# A minibinder against a TlpA family disulfide reductase

The surface covered by this binder, on a TlpA family protein disulfide reductase from Rhodobacterales, centred on an exposed strand edge. It also took in a helical turn carrying two aspartates, neighbouring loops, and a helix offering leucines, an alanine and an arginine.

Target sequence: MCRRSVLVGLAMPYLATPAEARPPFRLRSDPQQLLSPPILDEKGTTRYLDDFAGRVILLNIWATWCPPCREEMPMLERLEKRLGGADFAVLPLCIDDAGIGRGRQFYDEIGLDALPLYWAEPLRVQLALAFIGLPTTLLIDRQSREIGRLQGPFAWDSDDAVEQIVGAF

Starting binder, 75 residues: MKYREKEYISPDGKYTMERRAFDDGTVAAYLRSKKGPFREVLLLEIEELDDPEAPDSEENLEKLFEKALAAYKAQ

The predicted pose of the binder on its target:
Amino acid sequence: MCRRSVLVGLAMPYLATPAEARPPFRLRSDPQQLLSPPILDEKGTTRYLDDFAGRVILLNIWATWCPPCREEMPMLERLEKRLGGADFAVLPLCIDDAGIGRGRQFYDEIGLDALPLYWAEPLRVQLALAFIGLPTTLLIDRQSREIGRLQGPFAWDSDDAVEQIVGAF
Amino acid sequence: MKYREKEYISPDGKYTMERRAFDDGTVAAYLRSKKGPFREVLLLEIEELDDPEAPDSEENLEKLFEKALAAYKAQ
Repeated sequence: MCRRSVLVGLAMPYLATPAEARPPFRLRSDPQQLLSPPILDEKGTTRYLDDFAGRVILLNIWATWCPPCREEMPMLERLEKRLGGADFAVLPLCIDDAGIGRGRQFYDEIGLDALPLYWAEPLRVQLALAFIGLPTTLLIDRQSREIGRLQGPFAWDSDDAVEQIVGAF
Repeated sequence: MKYREKEYISPDGKYTMERRAFDDGTVAAYLRSKKGPFREVLLLEIEELDDPEAPDSEENLEKLFEKALAAYKAQ
């Protein structure tokens, strides 16, 4: 008999088929103007999103009480270490009601020392940026326009993420 | 949260206001002076408008813009 049954464990790949490459964003062809809440840095300086113009920005809206937010923060730090500079920055925007100190405490607990930290009042972020859930991540072009948005976590240090972000330089 | 958005462009064309009026009665005004991102300049309750019964009227938007511009310049 020329047709033979093969043992499932030997004939079936136990390796998952490679996941289809999946960039984090469905990029917009029509960049969207942003509405900026007031944003605080760790020095207490008030900033707005247009203060970051000239770089591609990965704006990450997060909170310390959000488990998937916490899980992705090390990947965002690795992304910042890899791509941060004249062309790019990660902008982690903490929205804890208690203020920026909660985000700093979390960074200290897990040993993040290269990732920036910003804070904004949750209501003001919601009114300006209309996110639905956490985390929410925006890709912002050099003219401070939204060109992509993702609800939910992502492997931000993955080749898929890096390739798409660099493509926006 | 649902909202109504209105745009107001100053007569001299130097400023644009985007106003969002939310279902919960919150009103937010964002202002820019060119093509950059809008900055929040006012956060109000709808009852604080000059005419809360007609928040979308041209007159009410103009009065709100005057307040927004004053707040912007005071930064």

All structures and binding outcomes described here were computed, not measured.

In the starting model, the binder's fourth strand paired with the backbone of target Leu34 and Ser36. Its second and third strands laid side chains against target Leu35, Leu127 and Ala128. Each variant was built on the best design so far.

## 1. F38L

Carrying F38L, the binder was predicted to bind better than the starting design. Like the phenylalanine, Leu38 in the fourth strand made backbone hydrogen bonds to target Leu34 and Ser36 and rested against Leu35. Binder Pro37 gained contact with target Leu49, while binder Arg20 and Tyr30 lost hydrogen bonds to the target's Ala128 backbone. The smaller side chain may have let the strand settle more comfortably. Leu38 was kept.

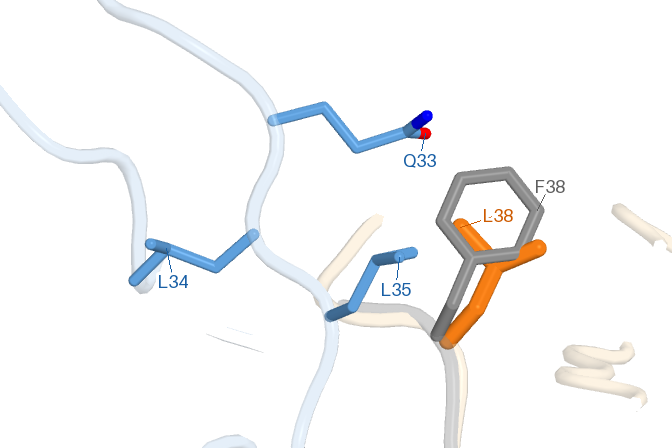
F38L beside target Gln33, Leu34 and Leu35, with the old side chain gray, the new one orange and target residues blue. In every panel, a dashed line is a polar contact in that particular model; the text counts only contacts that most of the models share.

## 2. G36N and R39S

In silico, G36N with R39S lowered affinity sharply, and the variant could not be placed reliably on the target. Binder Arg39, in the fourth strand, had lain against target Tyr48 and formed salt bridges with Asp50 and Asp51, which a short, neutral serine could not replace. The binder's loop residue Gly36 had only grazed the target, but its flexibility may also have mattered. Neither substitution was kept.

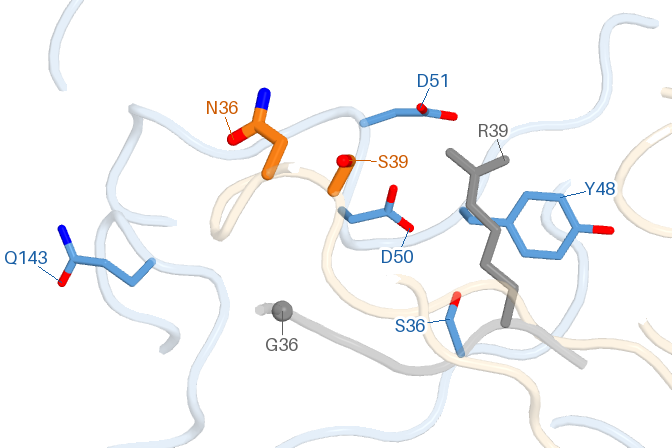
R39S and G36N laid onto the earlier pose, near target Tyr48, Asp50, Asp51 and Gln143.

## 3. E40A and Q75D

With E40A and Q75D, predicted affinity was greatly diminished, and no dependable binding pose emerged. Binder Glu40 had paired with the backbone of target Ser36, touched Pro38 and formed a salt bridge with Arg124. The binder's terminal Gln75 had hydrogen-bonded to target Tyr48. Losing either side chain could have been responsible, and the pair was dropped.

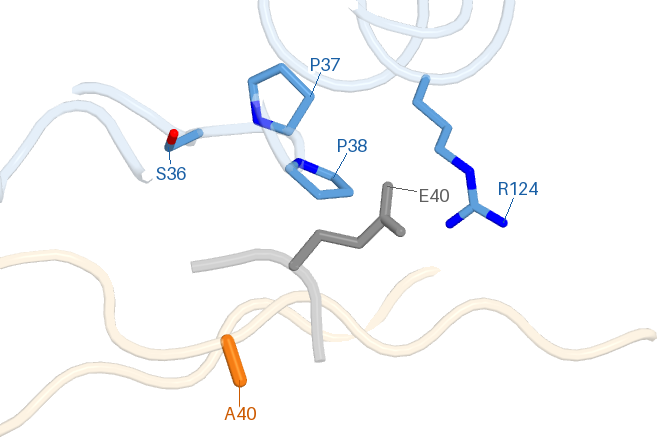
E40A superimposed on the earlier pose, with target Ser36, Pro38 and Arg124.

## 4. P37A

For P37A, the prediction was enhanced binding. In the loop before the binder's fourth strand, alanine preserved proline's contacts with target Leu34, Leu49 and Asp50, giving up Ser144. Binder Arg20 recovered its hydrogen bond to the target's Ala128 backbone. A small residue free of proline's ring constraint perhaps seated the loop better. Ala37 was carried forward.

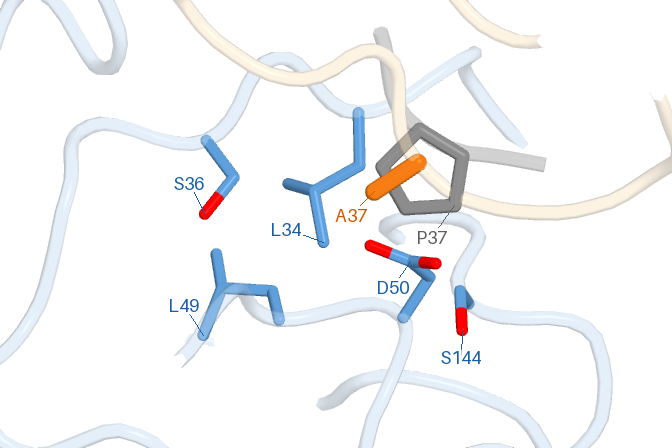
P37A among target Leu34, Leu49, Asp50 and Ser144.

## 5. R32V and R39K

The R32V and R39K form was modelled as gripping the target far less tightly. In the binder's third strand, Val32 could not make arginine's hydrogen bond to target Gln33. Binder Lys39 still met target Tyr48 but lost the salt bridges to Asp50 and Asp51, suggesting that they needed arginine's reach and forked head as well as its charge. New backbone hydrogen bonds elsewhere did not compensate, and both substitutions were discarded.

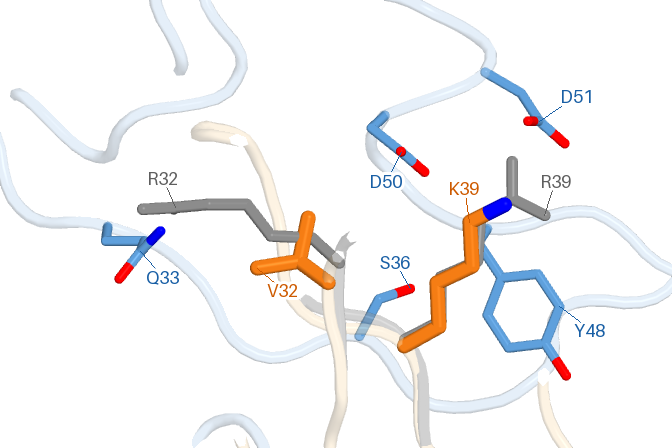
R39K and R32V with target Gln33, Tyr48, Asp50 and Asp51.

## 6. R20Q

The computed binding outlook for R20Q was negative. From the binder's second strand, Arg20 had lain across target Leu35 and hydrogen-bonded to the backbone of Leu127 and Ala128. Glutamine only brushed Leu35 and Leu127, apparently too short to link the target's strand and helix. Arginine stayed.

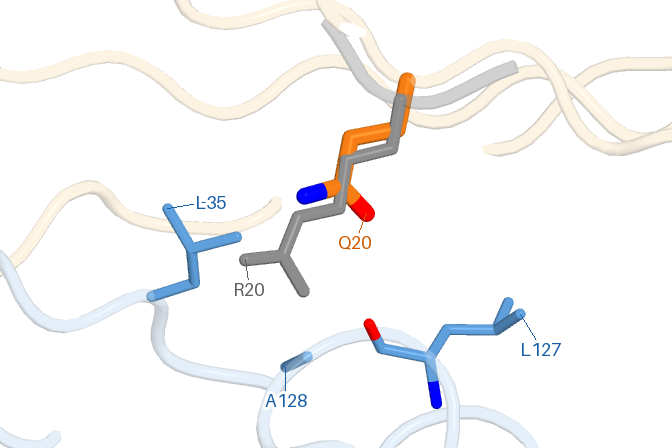
R20Q facing target Leu35, Leu127 and Ala128.

## 7. E5Q and E40V

Carrying E5Q and E40V, the binder was predicted to be severely impaired, with no trustworthy pose. Binder Glu5, in the first strand, had scarcely reached target Leu35. The likelier cause was therefore E40V, which removed the charge that paired with target Arg124, although this variant could not separate the two. Both were set aside.

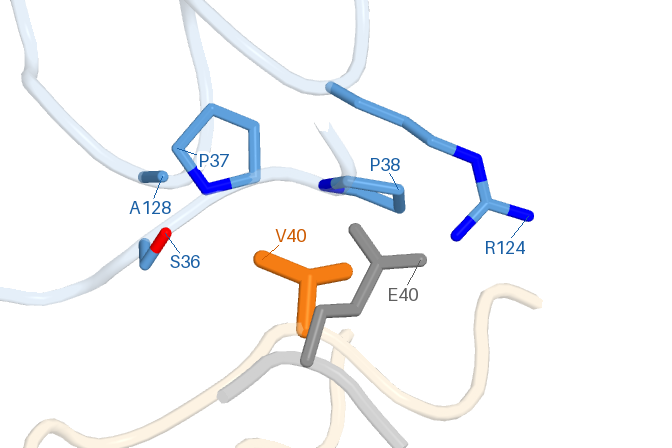
E40V near target Ser36, Pro38 and Arg124.

## 8. A37K

In silico, A37K lowered affinity by a wide margin. The lysine reached target Ser144 and hydrogen-bonded to the Gln143 backbone, but abandoned alanine's contacts with Leu34 and Leu49. Binder Leu38 also lost its backbone pairing with target Leu34, and binder Arg32 its bond to target Gln33. Despite lying against the target's acidic Asp50, the long side chain seemed to pry the strands apart. Ala37 remained.

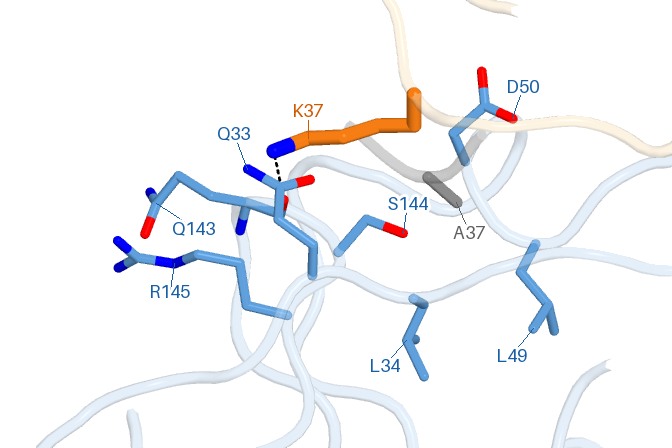
A37K with target Leu34, Leu49, Asp50, Gln143 and Ser144.

## 9. F22Y

With F22Y, predicted affinity stayed about level with the best design so far. The ring, on the binder's second strand, still covered target Leu127, and tyrosine added a hydrogen bond to that residue's backbone. However, binder Met1 left target Leu127, and binder Arg20 lost its bond to target Ala128. The gain and losses plausibly cancelled, and phenylalanine was retained.

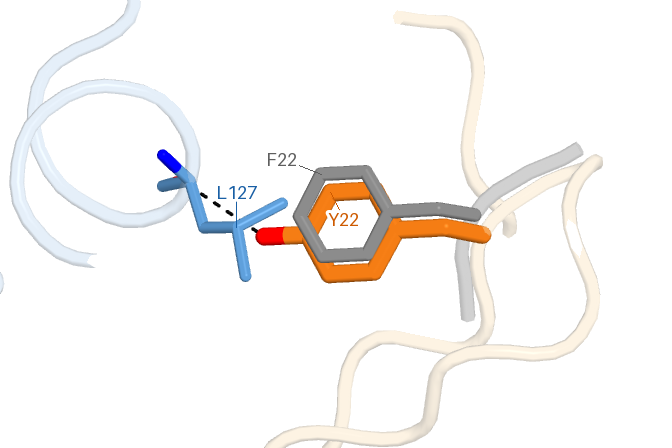
F22Y against target Leu127.

## 10. T26I and K34G

For T26I with K34G, the prediction was stronger binding. Thr26, in the binder's third strand, had only skimmed target Leu127, whereas isoleucine nestled against both Leu123 and Leu127. Binder loop position 34 made no lasting target contact before or after. The added hydrophobic packing was the more evident explanation, though glycine may have helped through loop shape. Both substitutions were carried forward.

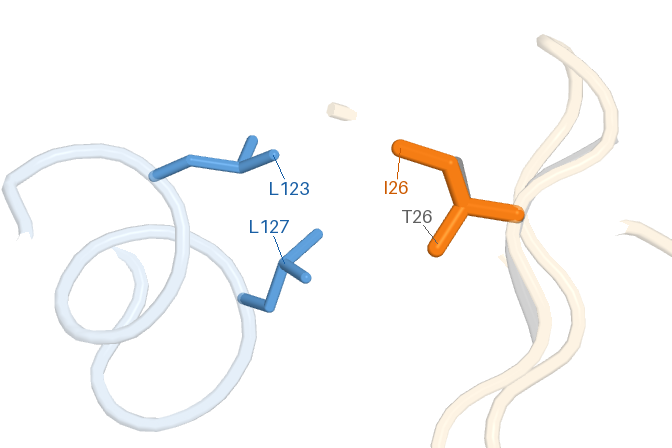
T26I beside target Leu123 and Leu127.

## 11. E18L and Y30T

The E18L and Y30T form was expected to hold the target much more weakly. In the binder's second strand, Leu18 lost glutamate's hydrogen bond to target Gln33 and hardly reached Leu35. In the third, Thr30 kept target Leu35 but no longer extended to Ala128. Binder Arg20, Arg39 and Glu40 also shed contacts, suggesting a wider loosening that could not be assigned to either substitution. Neither was kept.

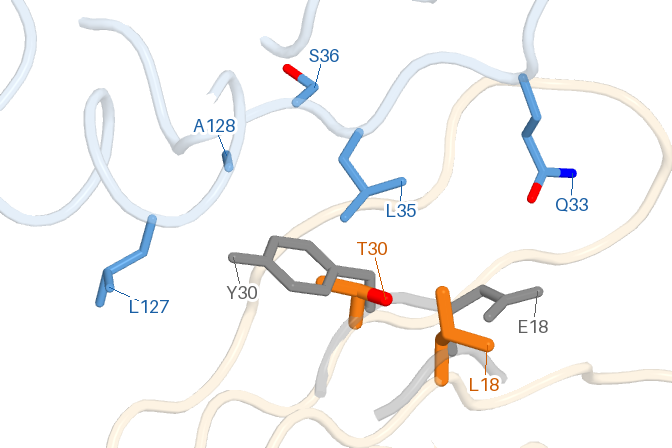
Y30T and E18L with target Gln33, Leu35 and Ala128.

## 12. A37I

The modelled outlook for A37I was weaker binding. Isoleucine touched target Leu34, Leu49 and Asp50, just as alanine had. The losses lay elsewhere: binder Glu18 came away from target Gln33 and Leu35, and binder Arg20 from the target's Ala128 backbone. The extra bulk may have nudged the sheet out of position, and alanine stayed.

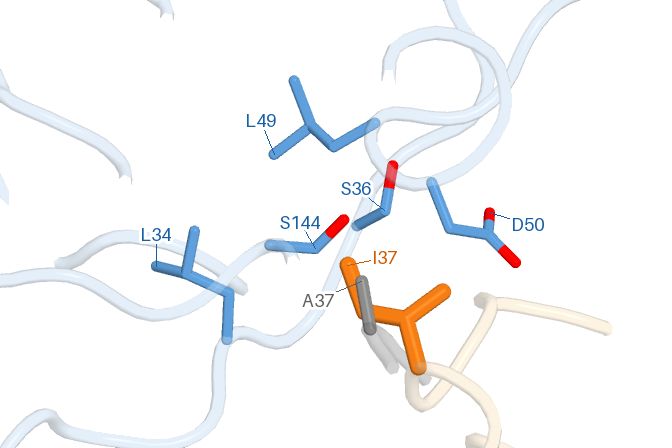
A37I among target Leu34, Leu49 and Asp50.

## 13. L38M and E40V

Carrying L38M and E40V, the binder was predicted to bind far worse, and its placement became uncertain. Both positions had paired with the target's strand edge. Methionine preserved the hydrophobic character of binder position 38, whereas Val40 again ruled out the salt bridge to target Arg124. The variant was dropped.

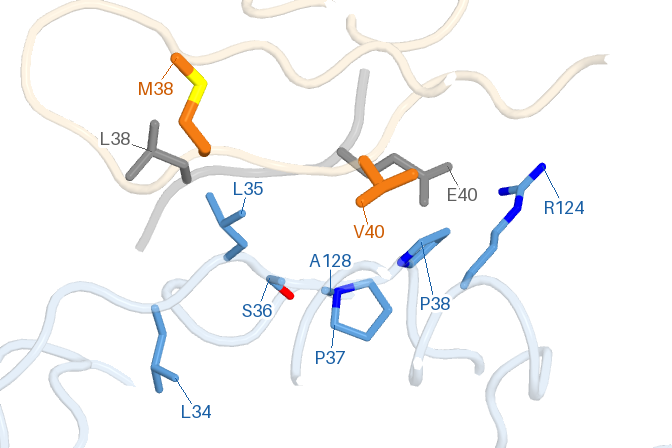
E40V and L38M along target Leu34, Leu35, Ser36 and Arg124.

## 14. A37V

In silico, A37V left affinity essentially unaltered. Valine kept alanine's contacts and added target Ser36. In exchange, binder Glu18 lost its hydrogen bond to target Gln33, and binder Ile26 and Arg39 lost packing against target Leu127 and Asp50, respectively. Valine seemed near the size limit for this position and was not adopted.

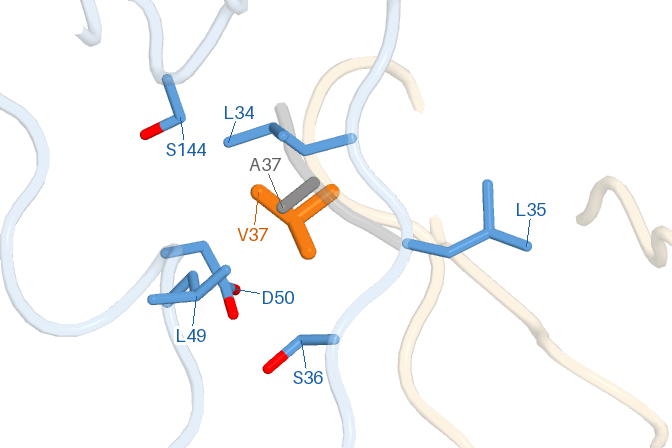
A37V with target Leu34, Ser36, Leu49 and Asp50.

## 15. L38M

With L38M alone, predicted affinity was about the same. Methionine reproduced leucine's packing against target Gln33 and Leu35, and its backbone pairing. Binder Gly36 gained a hydrogen bond to target Gln33 as binder Glu18 lost its own, and binder Ile26 slipped off target Leu127. This tolerance pointed to E40V as the damaging substitution in variant 13. Leu38 stayed.

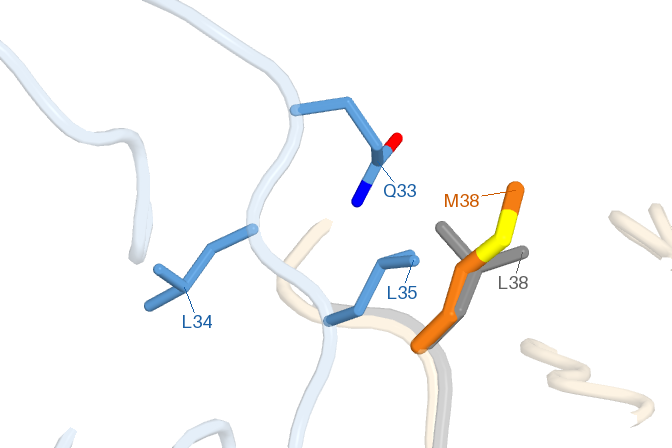
L38M beside target Gln33, Leu34 and Leu35.

## The resulting design and what the target asks of a binder

The best design overall was variant 10, which carried F38L, P37A, T26I and K34G. It was predicted to bind far better than the start, with a confidently modelled interface.

Final sequence: MKYREKEYISPDGKYTMERRAFDDGIVAAYLRSGKGALREVLLLEIEELDDPEAPDSEENLEKLFEKALAAYKAQ

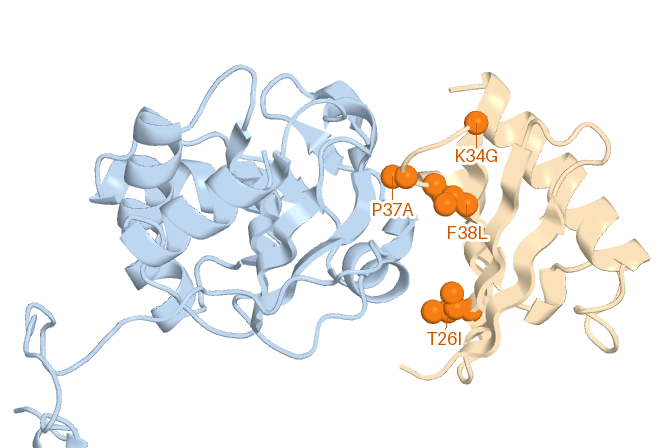
The final complex, with the target pale blue, the binder pale orange and side chains that differ from the start as orange spheres.

The predictions favored a binder strand paired with target Leu34 and Ser36 through positions 38 and 40. Leucine or methionine suited position 38, where phenylalanine did less well. Position 37 preferred something small: alanine and valine served about equally, proline and isoleucine were poorer, and lysine was much poorer.

They also favored matched charges along that strand, with binder Arg39 facing target Asp50 and Asp51, and binder Glu40 facing target Arg124. Every variant that replaced either fared far worse. Each carried a second substitution, however, and the evidence was firmest for Glu40.

Across the sheet, the models preferred arginine to glutamine at binder position 20, where it reached the target's helix backbone, and accepted phenylalanine or tyrosine at 22. Paired substitutions gave more tentative support to binder Ile26 and Tyr30 over the target's hydrophobic patch, and to binder Glu18 and Arg32 as partners for target Gln33. On these predictions, the things to avoid were shortening the long polar side chains, removing the complementary charges and crowding position 37.